# Mutating a minibinder against an Lcl domain protein

The starting design is a 64-residue minibinder that rests its first and third helices on a loop-rich surface of its target, the Lcl C-terminal domain-containing protein of *Arenicella chitinivorans*. All structures and binding effects here are computed, not measured, and may be mistaken.

Target: MRILLTLLFVFTSLNFAMANEVFIDNDDQTITDVVTGLTWQKAKPSTPLSFPAALQACTNLELGGHRDWRLPEVKELLSIVDFKRYDPAINTLYFPSTSGLYWMQTSDNGSVKRRILKTRYGSISEIIEMGNPYYNAVLNFRCVR

Starting design: MNLEDISAELGNLVFELYVADDDGDEEKMEEIIEQIKELLEVAKQKPGSEETVFLIEEDLKEFQ

Predicted structure:
Amino acid sequence: MRILLTLLFVFTSLNFAMANEVFIDNDDQTITDVVTGLTWQKAKPSTPLSFPAALQACTNLELGGHRDWRLPEVKELLSIVDFKRYDPAINTLYFPSTSGLYWMQTSDNGSVKRRILKTRYGSISEIIEMGNPYYNAVLNFRCVR
Amino acid sequence: MNLEDISAELGNLVFELYVADDDGDEEKMEEIIEQIKELLEVAKQKPGSEETVFLIEEDLKEFQ
Repeated sequence: MRILLTLLFVFTSLNFAMANEVFIDNDDQTITDVVTGLTWQKAKPSTPLSFPAALQACTNLELGGHRDWRLPEVKELLSIVDFKRYDPAINTLYFPSTSGLYWMQTSDNGSVKRRILKTRYGSISEIIEMGNPYYNAVLNFRCVR
Repeated sequence: MNLEDISAELGNLVFELYVADDDGDEEKMEEIIEQIKELLEVAKQKPGSEETVFLIEEDLKEFQ
């Protein structure tokens, strides 16, 4: 009788621990954010890219049995930022090797525009226009679906 | 080098500074910061450099 109750308690405790409040590791190189319903590429791509190339790389990504990946919008990438953290401001338990500068997209009057997440303090650039130091930079990125 | 080329190189150096910081390579960080400061002085000689200089100097503050 005591063994059966112990097994039930262990199962419920294990399920709670495995169902972490924010992120679930799907064990296929993807992470699901339970709060937003977004699924993220777990490991950032090892090769930094220009903004146009990063857009295309996410569109072409096949990962976790999915093909509808995209470069995150500002609000989406901000959803994995923890403003109580810094250097990096992203939860490294679920997103290893997340330091650096990351491309994001935003829509401005029907056009896709580029912005940068700076992960040291979780700050966001203004829209990056031609003439900005970062306009032609090759930066990190992480795809979302 | 024109200002556009200097600006792009400054942006690239800041990216490399973030990489060195992630690696914990403080010696490399100091080298890159020095390169940024030298290139900023070149940039200041170019007409219209004020925004580029301001943006790079603001980003550099994150490493002080």

On binder helix 1, Phe15 lies against the target's Pro48, Leu101, Leu139 and Asn140, and Tyr18 against its Gly100, Leu101 and Arg120. Asp21 forms a salt bridge with target Arg120, and Asp22 hydrogen-bonds to target Ser99.

On helix 3, Thr52 and Ile56 cover target Pro133, Asp59 reaches target Lys118 and Tyr134, and Glu62 and Phe63 meet the target's Arg120–Tyr121 loop. Of these target residues, only Leu101 and Lys118 lie in strands.

## Round 1

Suppose someone put alanine in place of Gly11 and tyrosine in place of Phe54. Would that be an upgrade for predicted binding?

Result: Yes, a large upgrade, and this becomes the working design. On helix 1, Gly11 only grazes target Pro133 and Tyr134, whereas Ala11 settles against Tyr134. The binder's Ser7 and Leu55 also gain contact with Pro133, and its Ile56 with Tyr134. Neither residue at position 54 touches the target consistently. Alanine's methyl may fill a gap and steady the helix, but neither mutation is tested alone.

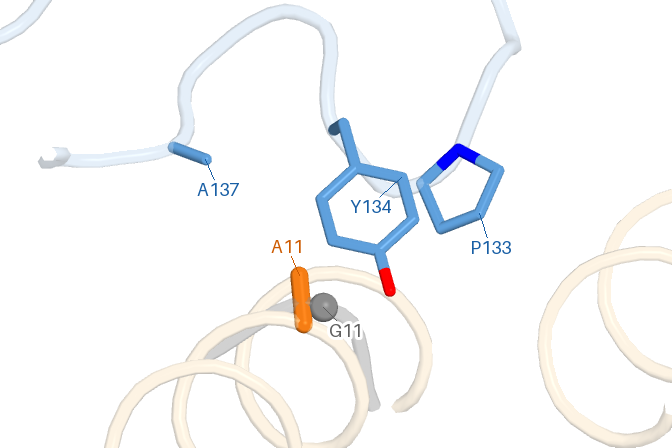
Alanine in place of Gly11 near target Pro133 and Tyr134, with the old side chain gray, the new one orange and target residues blue. Here and below, any dashes link polar atoms that lie close in one sampled model; only those that persist from model to model count as bonds in the text.

## Round 2

Does isoleucine in place of Phe15, with valine in place of Tyr18, sacrifice binding strength?

Result: Yes, much predicted strength is sacrificed, and both are discarded. Position 15 keeps only target Leu139, and position 18 only target Gly100. These shorter, branched side chains probably cannot span the surface the rings cover.

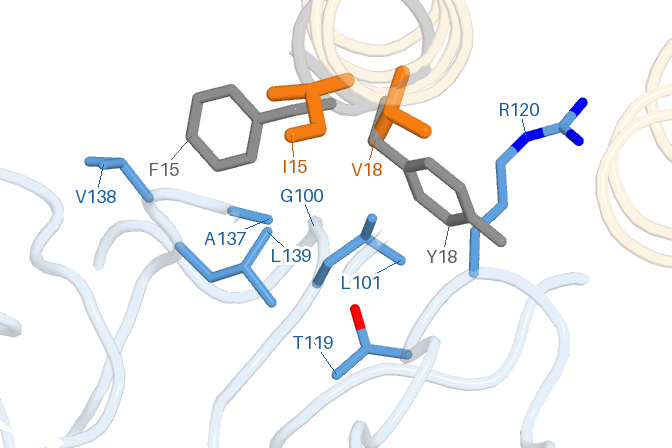
Isoleucine in place of Phe15 and valine in place of Tyr18, near target Gly100, Leu101 and Leu139.

## Round 3

Does glutamine in place of Phe63 hurt binding?

Result: Yes, it hurts predicted binding badly, so Phe63 stays. Its ring, at the end of helix 3, leans on target Arg120, while the glutamine variant cannot be placed reliably. A flat aromatic face likely suits arginine better than a flexible amide does.

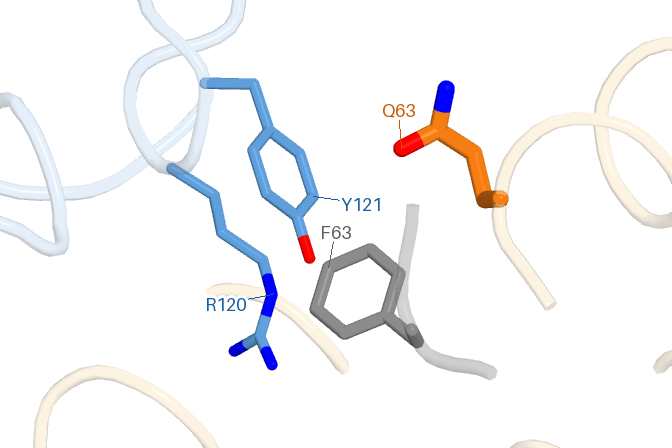
Glutamine in place of Phe63, overlaid on the earlier pose beside target Arg120 and Tyr121.

## Round 4

Is the variant with tryptophan in place of Ala11 and valine in place of Leu55 predicted to improve on the working design?

Result: No, it is a long step backward and is dropped. The binder sits differently: position 11 trades target Tyr134 for Phe83, and position 55 trades target Pro133 for Tyr121. Tryptophan may be too bulky for alanine's space, though valine could contribute.

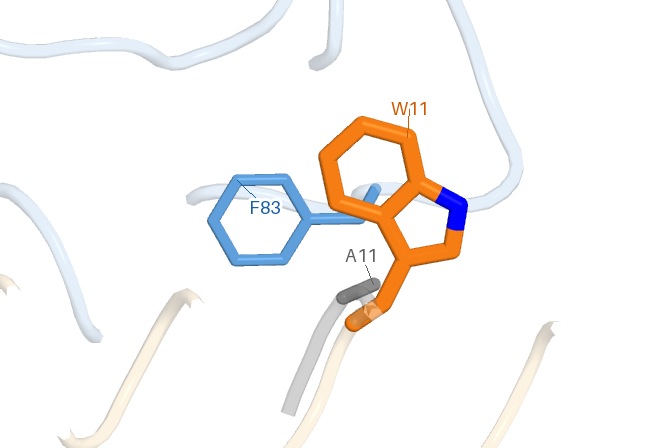
Tryptophan in place of Ala11 near target Phe83, with the old binder overlaid on the new pose.

## Round 5

Would leucine in place of Ala8 and serine in place of Asp59 hurt how this binder sticks?

Result: Yes, they are predicted to hurt greatly, and neither is kept. Ala8 merely brushes target Pro133, but Asp59 makes a salt bridge to target Lys118 and a hydrogen bond to target Tyr134. The variant finds no dependable placement. Serine lacks aspartate's charge and reach, a plausible cause, although leucine might also crowd the interface.

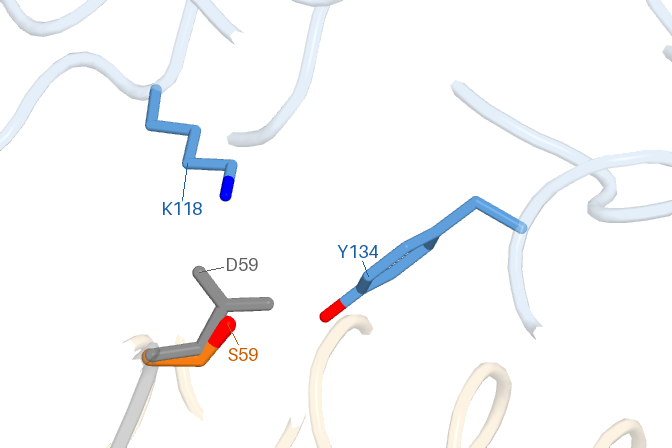
Serine in place of Asp59, overlaid on the earlier pose beside target Lys118 and Tyr134.

## Round 6

Suppose someone put glutamate in place of Ser7 and arginine in place of Glu62. Would that be an upgrade?

Result: No, a large predicted downgrade, so the working design stands. Ser7 touches target Pro133, and Glu62 makes backbone hydrogen bonds with target Arg120 and Tyr121. With the mutations, the binder's position is uncertain. Arginine may be repelled by Arg120, or glutamate may fit poorly against the nonpolar proline.

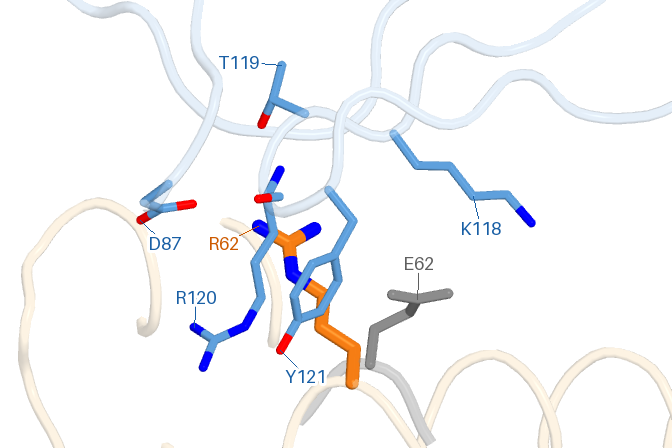
Arginine in place of Glu62, overlaid on the earlier pose near target Lys118, Arg120 and Tyr121.

## Round 7

Does glutamate in place of Tyr18 sacrifice binding strength?

Result: Yes, computed strength falls sharply, and Tyr18 stays. In the working design its ring covers target Gly100, Leu101 and Lys118; with glutamate, no convincing complex emerges. Even near a lysine, a negative charge apparently cannot replace broad aromatic packing.

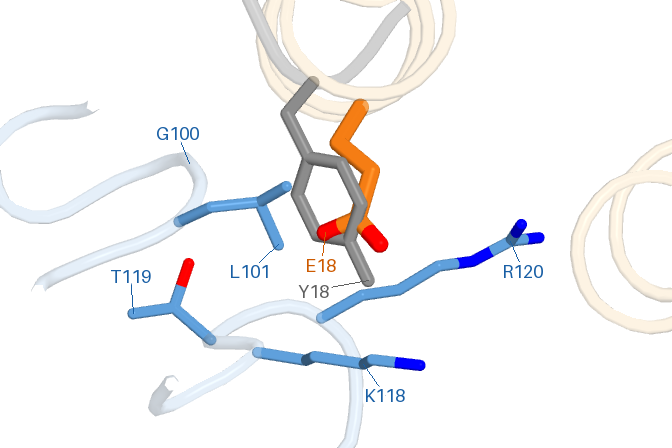
Glutamate in place of Tyr18, near target Gly100, Leu101 and Lys118.

## Round 8

Does glutamate in place of Asp21, with asparagine in place of Asp22, hurt binding?

Result: No, predicted binding is essentially unchanged, and the pair is not adopted. Glu21 preserves the salt bridge to target Arg120 and remains near the like charge of target Asp87. Asn22 still touches target Ser99 but loses the hydrogen bond. These positions seem to tolerate conservative mutations.

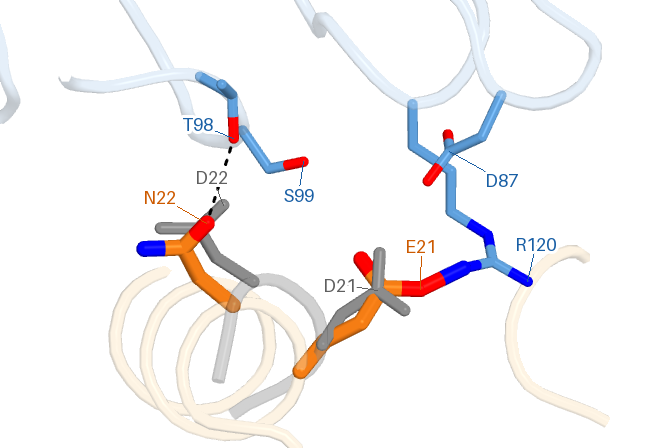
Glutamate in place of Asp21 and asparagine in place of Asp22, near target Asp87, Ser99 and Arg120.

## Round 9

Is proline in place of Glu62 predicted to improve on the working design?

Result: Yes, an improvement, and it is carried forward. Pro62 loses the backbone hydrogen bond to target Tyr121 but keeps the one to target Arg120, and now nestles against both residues. Proline often disrupts helices, but so near the chain's end that cost is probably small, and its rigid ring offers a packing surface.

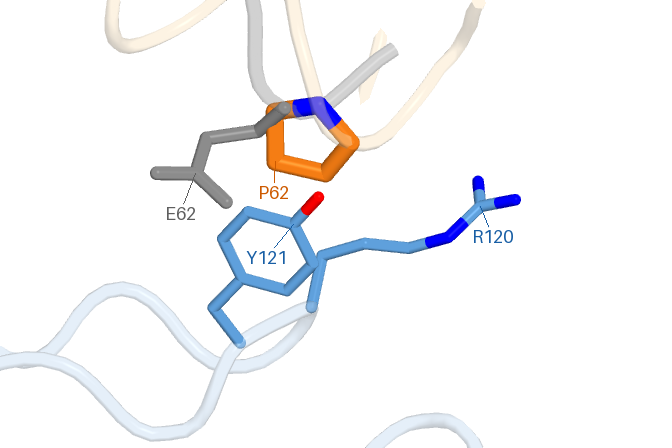
Proline in place of Glu62, beside target Arg120 and Tyr121.

## Round 10

Would alanine in place of Leu55 hurt how this binder sticks?

Result: Yes, it is predicted to hurt, so Leu55 remains. Both side chains reach from helix 3 to target Pro133, but alanine presumably buries less of that nonpolar ring.

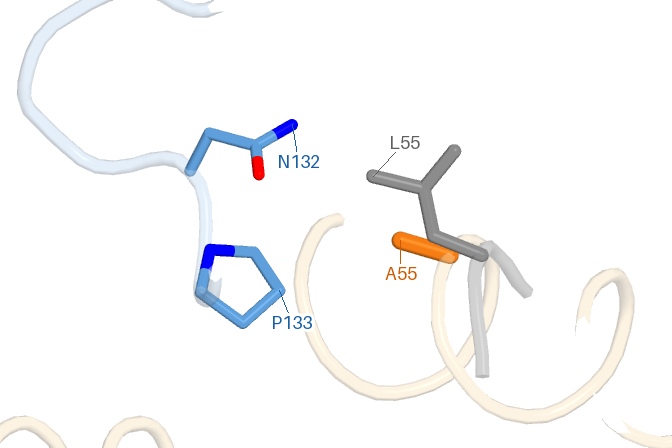
Alanine in place of Leu55, beside target Asn132 and Pro133.

## Round 11

Suppose someone put tyrosine in place of Ser7 and glutamate in place of Asp59. Would that be an upgrade?

Result: No, a steep downgrade in modelled binding, and both are set aside. Ser7 rests on target Pro133 and Asp59 links target Lys118 and Tyr134, while the variant has no trustworthy bound arrangement. Glutamate retains the charge, so its extra length, tyrosine's bulk or both may be responsible.

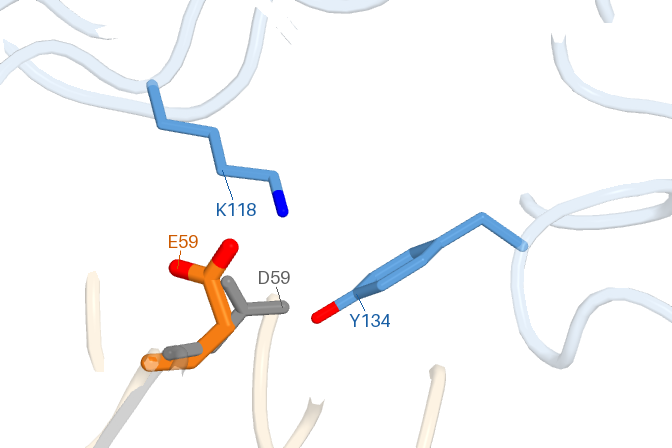
Glutamate in place of Asp59, overlaid on the earlier pose beside target Lys118 and Tyr134.

## Round 12

Does leucine in place of Phe15, with lysine in place of Tyr18, sacrifice binding strength?

Result: Yes, the predicted loss is large, and both rings stay. Phe15 contacts target Pro48, Leu139 and Asn140, and Tyr18 contacts target Gly100, Leu101 and Arg120. Without them, the binder's placement is unresolved. Lost aromatic surface is a likely reason, and lysine would also bring positive charge near Arg120.

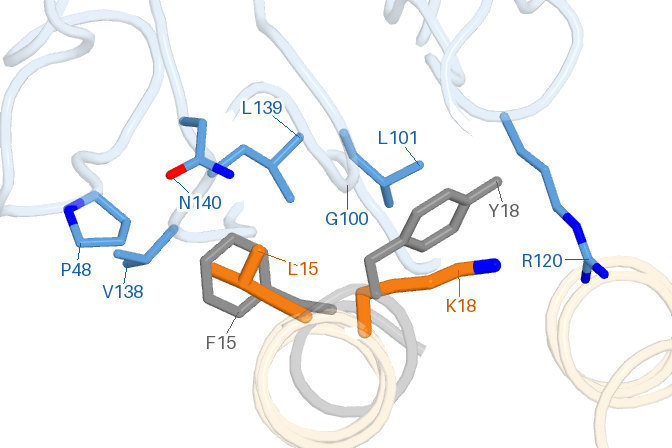
Leucine in place of Phe15 and lysine in place of Tyr18, near target Pro48, Leu101, Arg120 and Leu139.

## Round 13

Does phenylalanine in place of Tyr18, with glutamate in place of Asp21, hurt binding?

Result: Yes, computed binding suffers heavily, and neither is kept. Phe18 holds target Gly100 and Leu101 but loses target Arg120, while Glu21 keeps its salt bridge and now lies against that arginine. Since Glu21 is tolerated in round 8, suspicion falls on the missing hydroxyl. However, the backgrounds differ, and no modelled hydrogen bond from Tyr18 explains so large a loss.

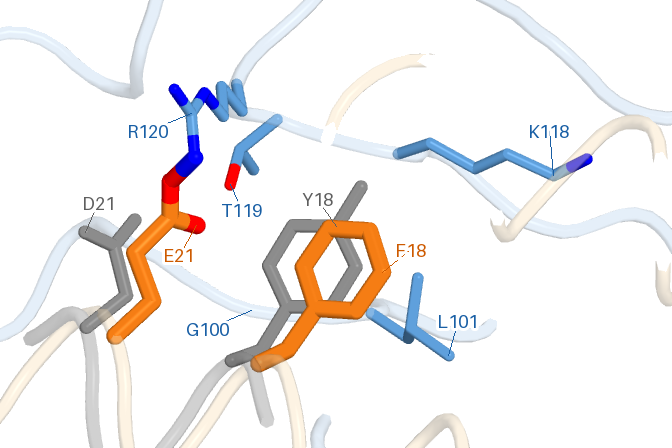
Phenylalanine in place of Tyr18 and glutamate in place of Asp21, near target Gly100, Leu101 and Arg120.

## Round 14

Is the variant with glutamate in place of Asp59 and tyrosine in place of Phe63 predicted to improve on the working design?

Result: No, it is a major step backward and is discarded. The binder shifts, and position 59 leaves target Lys118 and Tyr134 for target Ile128, near the like charge of target Glu126. Position 63 leaves target Arg120 to hydrogen-bond with Lys118. Both mutations are chemically modest, suggesting that this end of helix 3 needs a precise fit.

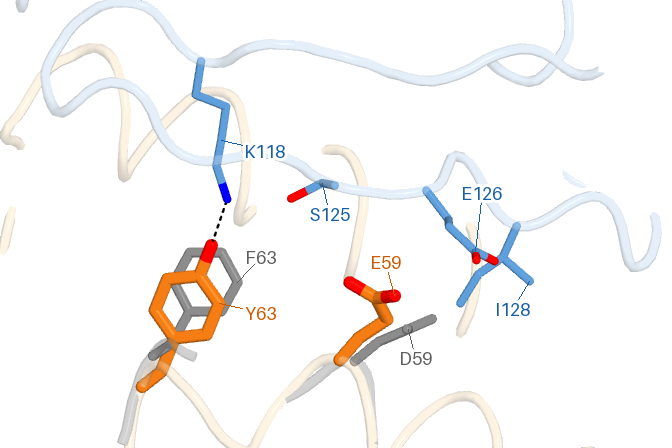
Glutamate in place of Asp59 and tyrosine in place of Phe63 near target Lys118, Glu126 and Ile128, with the old binder overlaid on the new pose.

## Round 15

Would serine in place of Phe15 hurt how this binder sticks?

Result: Yes, it is predicted to hurt severely, so Phe15 stays. Packing against target Pro48, Leu139 and Asn140 gives way to hydrogen bonds from binder Ser15 and Asn12 to the backbone of target Val138. Binder Asp21 also nears the like-charged target Asp87. The new polar contacts apparently cannot repay the lost nonpolar burial.

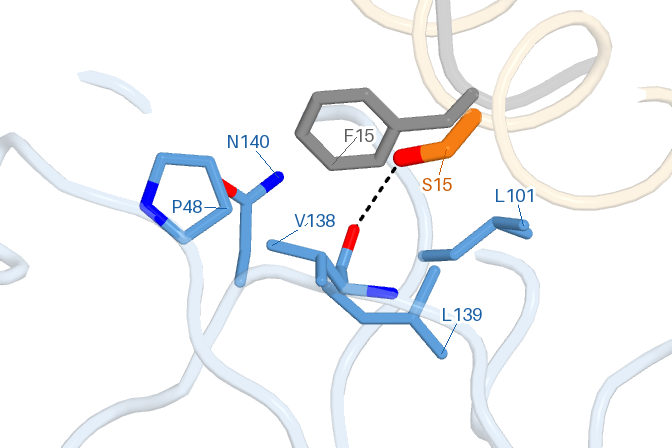
Serine in place of Phe15, near target Pro48, Val138, Leu139 and Asn140.

## Round 16

Suppose someone put tryptophan in place of Tyr18. Would that be an upgrade?

Result: No, a large downgrade is expected, and tyrosine is retained. It fits against target Gly100, Leu101 and Arg120, whereas the tryptophan variant cannot be positioned with confidence. Being aromatic seems insufficient here; size and shape probably matter too.

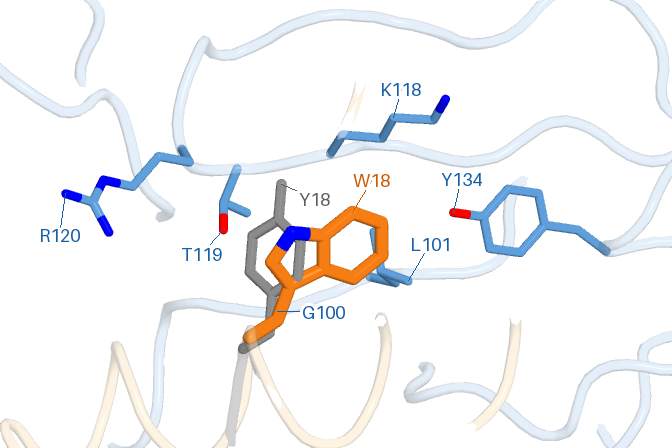
Tryptophan in place of Tyr18, overlaid on the earlier pose near target Gly100, Leu101 and Arg120.

## Round 17

Does glutamate in place of both Val19 and Asp22 sacrifice binding strength?

Result: No, predicted strength improves, and both join the working design. Val19 has no lasting contact, but Glu19 hydrogen-bonds to target Asn140. Glu22 keeps the hydrogen bond to target Ser99, adds one to its backbone and presses against it. Elsewhere, binder Val14 gains contact with target Tyr134, while Pro62 loses its backbone hydrogen bond to target Arg120. Longer side chains may reach these loops better, though their separate contributions are unknown.

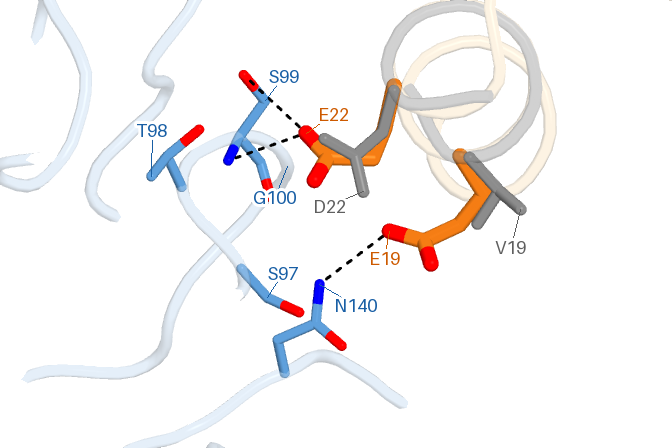
Glutamate in place of Val19 and Asp22, near target Ser99 and Asn140.

## What this target wants

The best design overall carries Ala11, Glu19, Glu22, Tyr54 and Pro62. It is predicted to bind far better than the start, with a confidently modelled interface.

Final design: MNLEDISAELANLVFELYEADEDGDEEKMEEIIEQIKELLEVAKQKPGSEETVYLIEEDLKPFQ

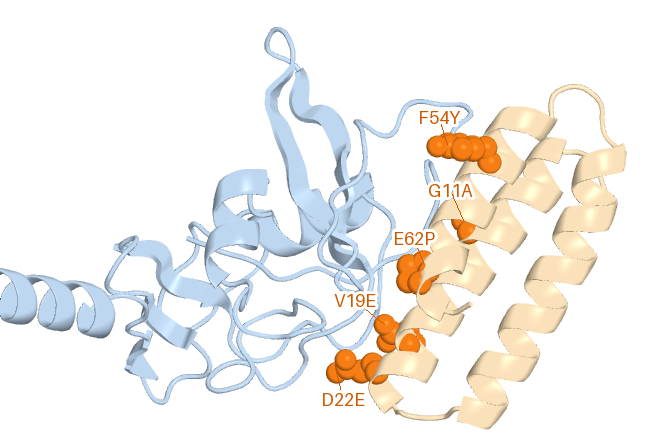
The final complex, with the target pale blue, the binder pale orange and side chains that differ from the start as orange spheres.

On binder helix 1, the predictions favor phenylalanine at 15 against target Pro48 and Leu139, and specifically tyrosine at 18 across target Gly100, Leu101 and Arg120. Acidic side chains at 19, 21 and 22 suit target Asn140, Arg120 and Ser99, respectively.

Around target Pro133 and Tyr134, they favor small binder residues at 7 and 11 beside larger nonpolar ones, notably Leu55. Farther along helix 3, they favor aspartate at 59 for target Lys118 and Tyr134, with proline at 62 and phenylalanine at 63 against target Arg120.

They argue against trading the rings at 15, 18 or 63 for smaller or nonaromatic polar groups, enlarging 18, or shrinking 55. Less certainly, because the evidence comes from paired mutations, they also disfavor bulk at 7 or 11, positive charge at 62, and a longer or uncharged side chain at 59.